A tryptophan on one strand of the target, with another tryptophan and a valine nearby, offers a broad hydrophobic surface to an approaching binder. The target is a bacterial protein containing a transcriptional coactivator p15 (PC4) C-terminal domain, and the binder is a 93-residue minibinder. Every structure and binding effect described here is predicted by computation, not measured in a laboratory.

Target sequence: MSYIKPKMVTSPKSSLSKIVKVHRDEGAGEWSLAELEWDNYIRLGVRWNGDSNNPIGNPQSRGISTWFILPDEIAEAVKEKLKL

Starting binder: NLPQDPFKSGEEFQRVATKAVLEMLRRVREEGLTPEQVVEEVAKMGESTAFAVLVHVAALAVKRGDEEYLKELNRLALERGFPYDLEKFFEPQ

Predicted starting complex, target first:
Amino acid sequence: MSYIKPKMVTSPKSSLSKIVKVHRDEGAGEWSLAELEWDNYIRLGVRWNGDSNNPIGNPQSRGISTWFILPDEIAEAVKEKLKL
Amino acid sequence: NLPQDPFKSGEEFQRVATKAVLEMLRRVREEGLTPEQVVEEVAKMGESTAFAVLVHVAALAVKRGDEEYLKELNRLALERGFPYDLEKFFEPQ
Repeated sequence: MSYIKPKMVTSPKSSLSKIVKVHRDEGAGEWSLAELEWDNYIRLGVRWNGDSNNPIGNPQSRGISTWFILPDEIAEAVKEKLKL
Repeated sequence: NLPQDPFKSGEEFQRVATKAVLEMLRRVREEGLTPEQVVEEVAKMGESTAFAVLVHVAALAVKRGDEEYLKELNRLALERGFPYDLEKFFEPQ
């Protein structure tokens, strides 16, 4: 099954310095959720992993996989709902 | 078929997608956009921007405890061809 492992989603280097912890990686066609060191803060990032139709997943920029950084209010709600 | 985003960098994506998210959240909160209206709007967006908006509107529905809104949003987005199971994202492991 084709998809990009969250540990390999290291772009953009200008913002993302470290993937601190992968909370979820549910495989192809599924979600990933991770704590990232982003712009010198620990942030919660989310992505859809991709599948055989779209192996890069979302979000992406010019064919390069990246993360969407959840605003703090939303990140708090996600952590609470998922018991993190 | 979903339009492609024209971003030159991940930084541009974050800026543009955050703006789209904030505006859509405002419209849902203040104008009462339905799941159908949200899906029609995101279908016009680039694929990565639509992803960001859908996740955040779903999260707002979860925060409000509005299970019917989340269920309809998920159903309509999948029907429109978005591959994201928004309900599954919010299920604890």

Substitutions are always in the binder, and each variant is built on, and compared with, the best design so far.

Q: What happens when P83Y puts an aromatic ring into a binder loop?

A: The variant ranks about the same. Proline rests against target W48; tyrosine keeps that contact, reaches target N54 and hydrogen-bonds to target N58. Binder Y84 loses its own bond to N58, and binder S9 its bond to target S61, so gains and losses may cancel.

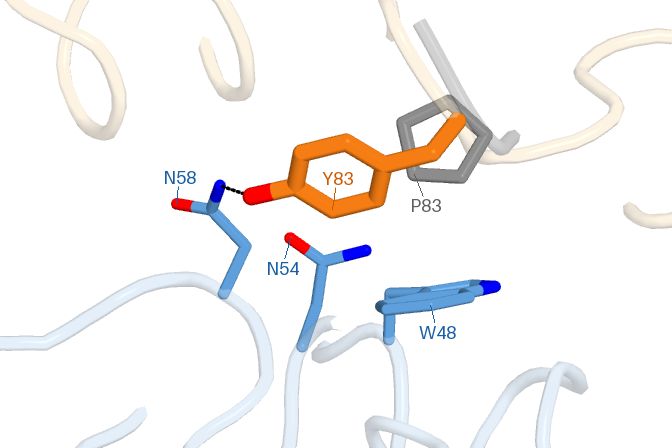
P83Y beside target W48, N54 and N58, with the old side chain gray, the new one orange and target residues blue. The close-ups each come from a single predicted structure, whose polar contacts are dashed; the description keeps to bonds found in a majority of the models.

Q: What does E91D do in the binder's tail?

A: Predicted binding hardly changes. Glutamate only grazes target R24 and L82. The shorter aspartate hydrogen-bonds to R24 through its backbone, without evident benefit.

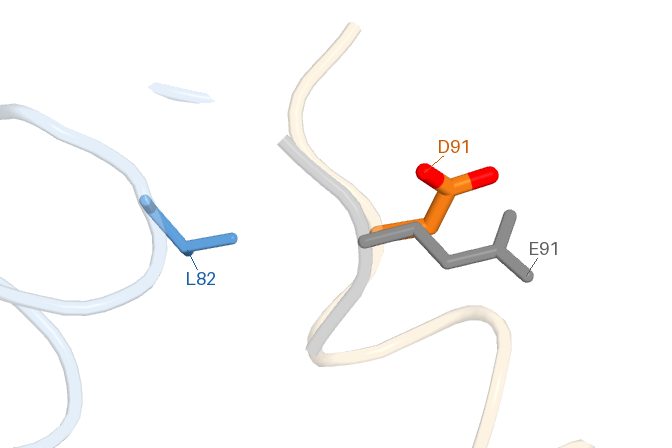
E91D near target L82.

Q: How about the neutral amide of E91N?

A: The rank holds level. Asparagine hydrogen-bonds to target K81, and binder F90 and P92 gain packing. However, binder R29 loses its salt bridge to target E73, and binder Q93 its hydrogen bond to target E26.

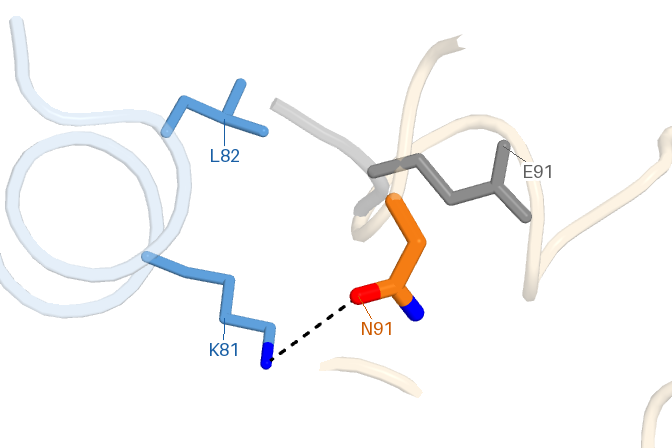
E91N with target K81 and L82.

Q: What comes of pairing E11L, in helix 1, with E91Y?

A: The pair ranks much as before. Glutamate 11 lies against target P12 and hydrogen-bonds to target S14, whereas leucine merely brushes them. Tyrosine 91 leans on target K81, and the links to target E73 and E26 again disappear. Position 91 seems tolerant of quite different side chains.

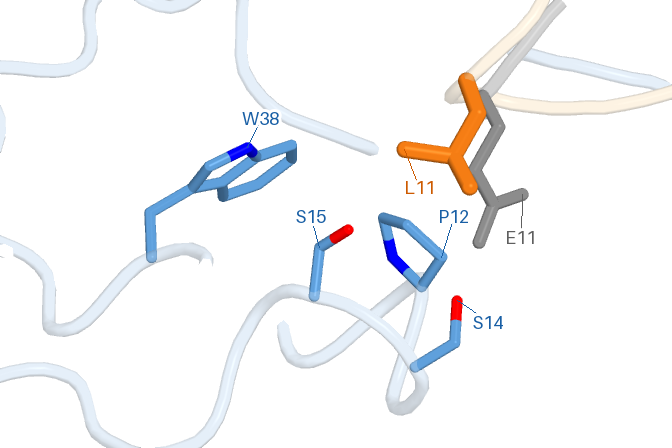
E11L among target P12, S14, S15 and W38.

Q: How does the binder take P83G together with K88M, in helix 5?

A: It is predicted to bind more weakly. Previously, proline met target W48, and lysine formed a salt bridge with target E30. The variant has no reliably modelled placement, so its contacts cannot be read. A looser loop or the lost charge could be responsible.

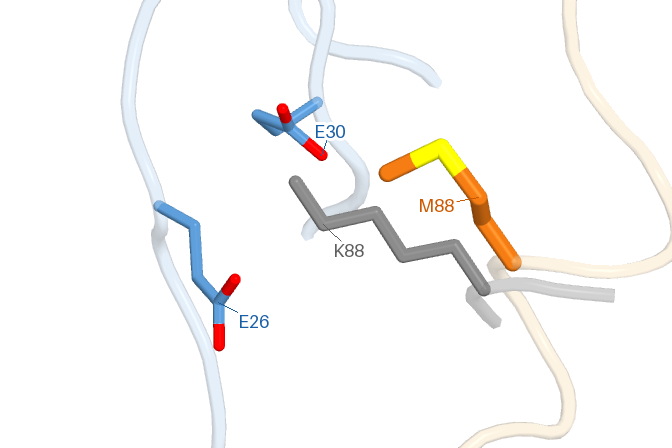
K88M near target E26 and E30.

Q: What follows from M45E, in a loop, with S48N, in helix 3?

A: The ranking is essentially unchanged. Neither residue at 45 engages the target consistently. Asparagine 48 keeps serine's contact with target P59 and its bond to the target Q60 backbone, but drops the bond to target N58.

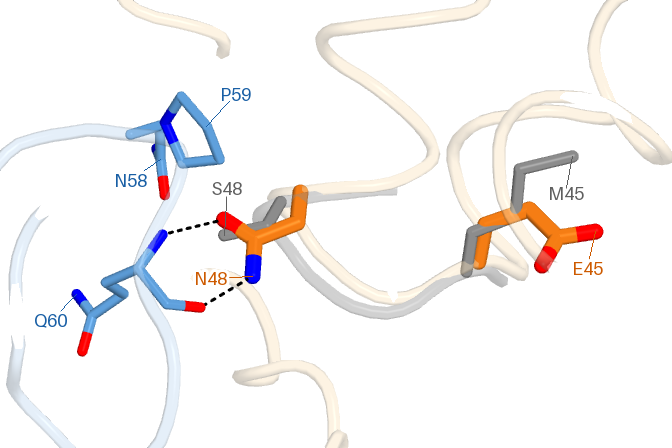
S48N and M45E, shown with target N58, P59 and Q60.

Q: What if Q14N shortens an amide side chain in helix 1?

A: This variant is predicted to bind more tightly and becomes the best design so far. Glutamine sits against target W38 and F68 and hydrogen-bonds to the target W67 backbone. Asparagine retains all of this while adding packing and a hydrogen bond at target I69, so the shorter amide probably fits this stretch of backbone better. Binder F7 and K8 also gain contacts with target S61 and R62, respectively.

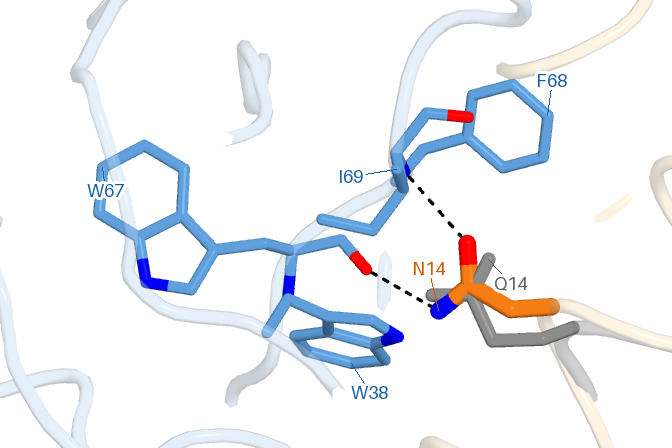
Q14N beside target W38, W67, F68 and I69.

Q: With N14 in place, what is the effect of S48D plus the loop substitution Y84W?

A: The variant ranks higher, and both substitutions are carried forward. Aspartate keeps serine's contacts with target N58, P59 and Q60. Tryptophan, like tyrosine, packs against target W31 and W48 and hydrogen-bonds to N58, but it also presses against N58. The larger ring may cover this aromatic surface better, though neither substitution is tested alone.

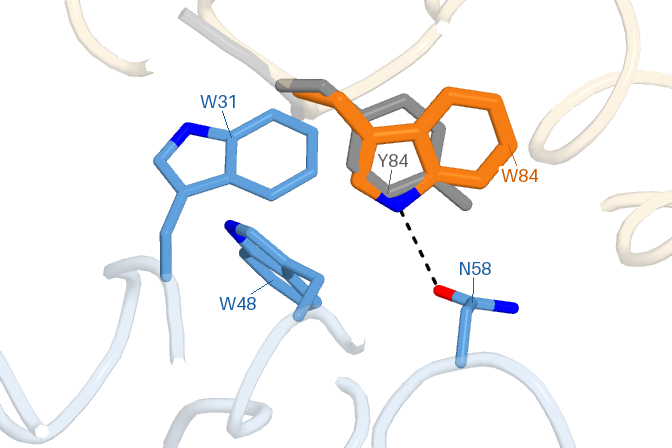
Y84W with target W31, W48 and N58.

Q: How do F7W, in the opening loop, and F89S, in helix 5, fare together?

A: The design is predicted to bind much more weakly. Position 7 keeps its backbone bond to target S61. Phenylalanine 89 nestles among target W31, L33, V46 and V78; of these, serine reaches only W31, to which it hydrogen-bonds. Binder K8, A59 and F90 lose packing too. Emptying a hydrophobic pocket is the likely cause, although F7W may contribute.

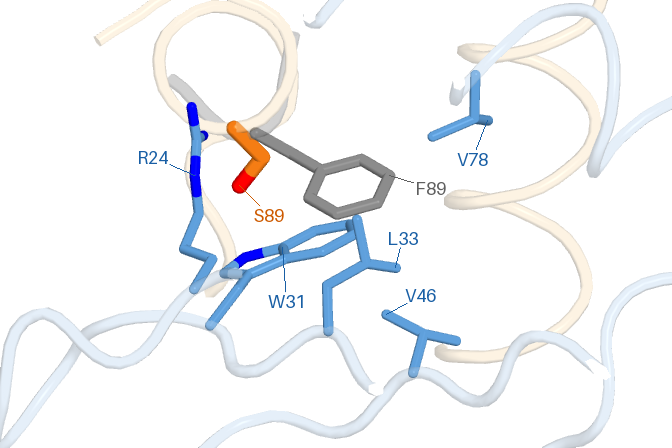
F89S among target R24, W31, L33, V46 and V78.

Q: Does N1S, at the binder's N-terminus, make a difference?

A: The rank stays about where it was. Neither asparagine nor serine has any lasting contact with the target.

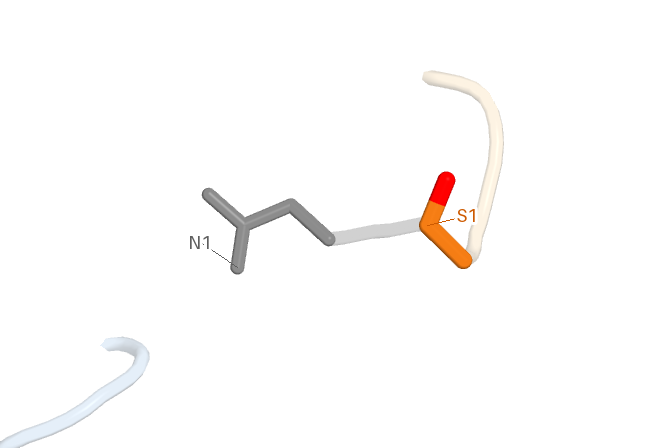
N1S, with the old binder laid onto the new pose and no target residue close enough to draw.

Q: What about Q4M, in the same loop?

A: Predicted binding is similar. Glutamine only skims target Q60, and methionine finds no stable partner, so little seems to be at stake.

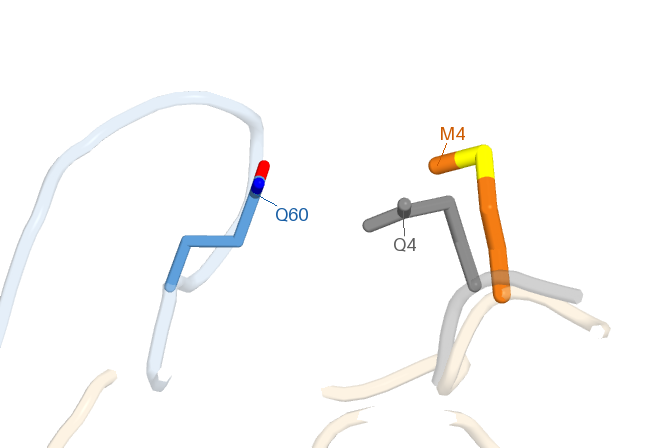
Q4M near target Q60.

Q: How does helix 3 respond to E47P?

A: The variant ranks roughly level. Glutamate packs against target N58 and hydrogen-bonds to it, while proline scarcely reaches it. That bond appears dispensable, perhaps because binder D48 and W84 also engage N58.

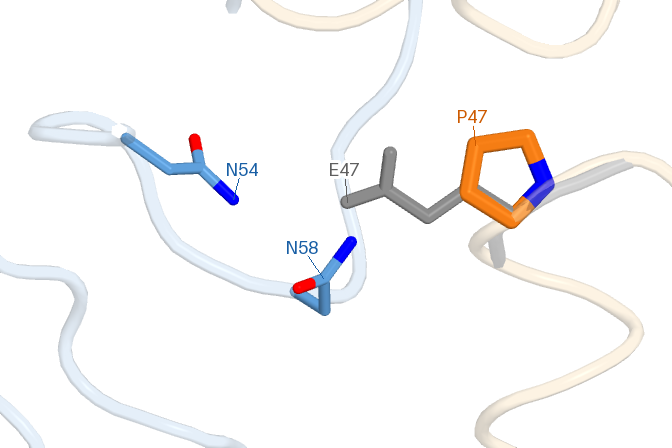
E47P with target N54 and N58.

Q: What does Q93N do at the C-terminus?

A: It leaves the ranking much the same. Glutamine lies on target R24 and hydrogen-bonds to target E26; asparagine falls short of firm contact with either. Such contacts at a chain end are probably worth little.

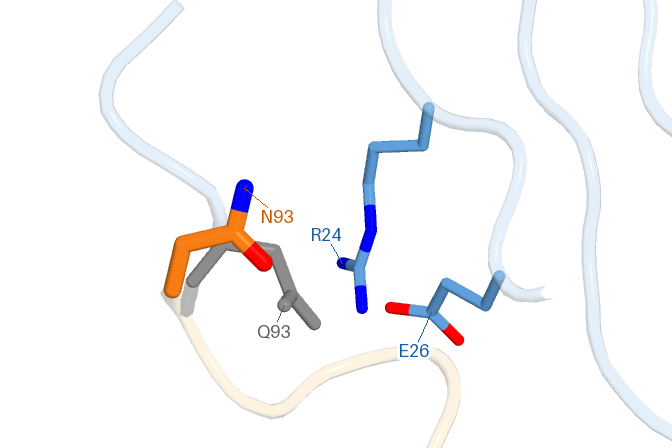
Q93N beside target R24 and E26.

Q: What happens when H56G removes a side chain from helix 3?

A: The variant ranks far higher and is now the best design so far. Histidine packs against target F68, P71 and I74, whereas glycine only grazes I74. Binder T18 now meets P71 and binder V55 meets F68, while binder N14 and A17 leave F68. Glycine usually destabilizes helices, but here a bulky, polar ring may have kept the binder from settling onto a hydrophobic patch.

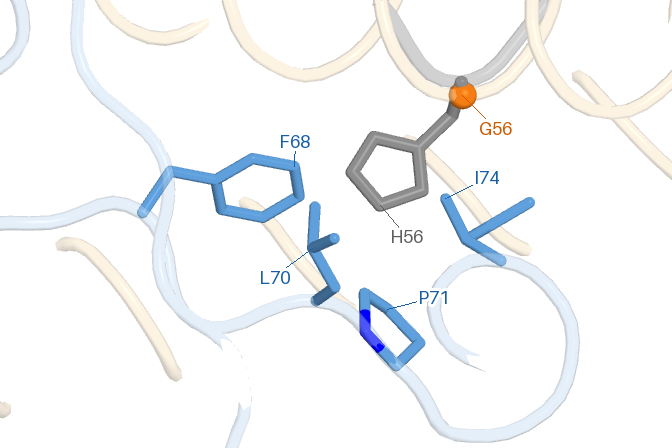
H56G with target F68, L70, P71 and I74.

Q: On the G56 design, what do R29W, in helix 1, and Q93M bring?

A: Predicted binding barely moves. Tryptophan gives up arginine's salt bridge to target E73 and finds no regular partner. Methionine stays on target R24 but loses the bond to target E26, and binder P83 slips off target W48. Neither polar link looks essential.

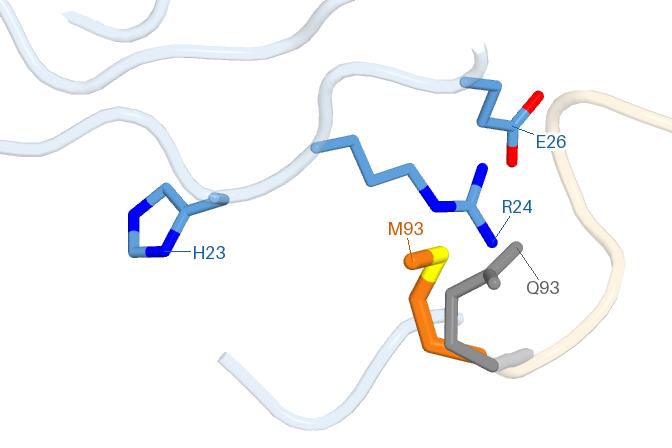
Q93M near target H23, R24 and E26.

Q: How does S9N, in the loop before helix 1, compare?

A: It ranks about equally. The backbone bond to target S61 persists, as it needs no particular side chain. Asparagine adds packing on target P12, and binder V21 reaches target F68, to no clear advantage.

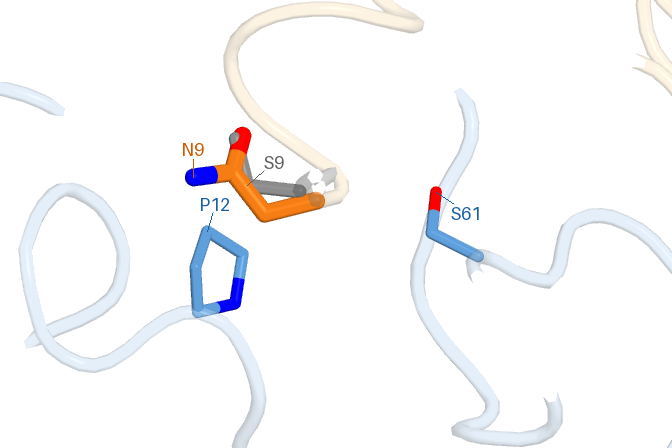
S9N with target P12 and S61.

Q: What does F51D do in helix 3?

A: The design ranks lower. Phenylalanine packs against target W31, R47, W48, N58 and P59; aspartate offers only a hydrogen bond to N58. Among other shifts, binder D48 loses its bond to N58 and binder V55 leaves W31. A small, charged group is probably a poor replacement for a ring in this largely hydrophobic hollow.

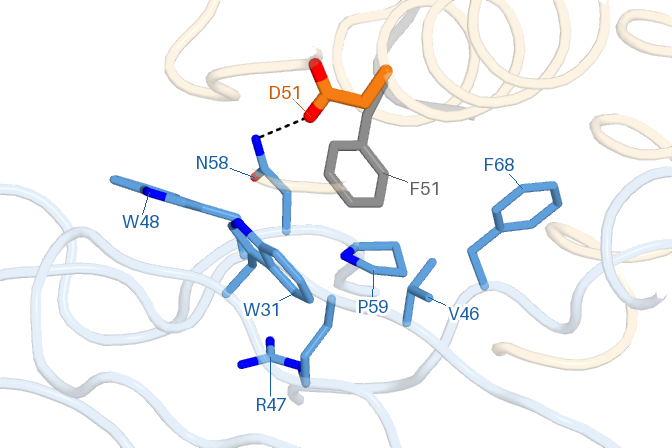
F51D amid target W31, V46, R47, W48, N58, P59 and F68.

The best design overall carries Q14N, S48D, Y84W and H56G. It ranks far higher than the starting binder, and its interface is modelled with confidence.

Final binder: NLPQDPFKSGEEFNRVATKAVLEMLRRVREEGLTPEQVVEEVAKMGEDTAFAVLVGVAALAVKRGDEEYLKELNRLALERGFPWDLEKFFEPQ

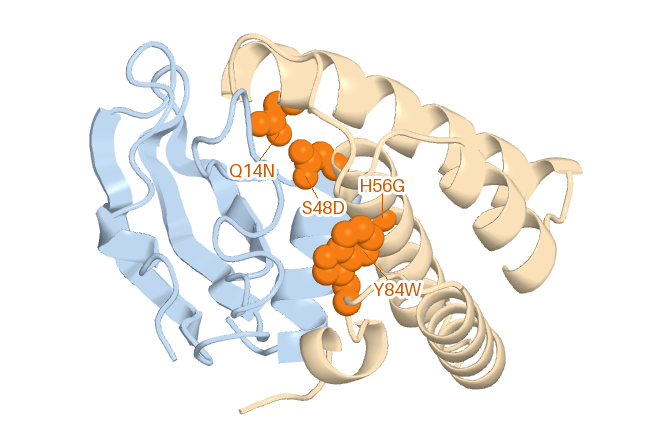
The whole final complex, with the target pale blue, the binder pale orange and side chains that differ from the start as orange spheres.

For this target, the predictions favor aromatic side chains around target W31: binder F51 and W84 toward target W48, and binder F89 toward target L33, V46 and V78. They favor a short amide at binder position 14, bonding to the backbone of target W67 and I69, and glycine at 56, which seems to let neighbors settle against target F68 and P71. Aspartate suits position 48 by target N58, though its benefit cannot be separated from that of W84.

The predictions argue against small polar residues at 51 and probably 89, the bulk of histidine at 56, and combining P83G with K88M. The chain ends and the polar contacts of binder positions 11, 29 and 47 appear to matter much less than a close hydrophobic fit.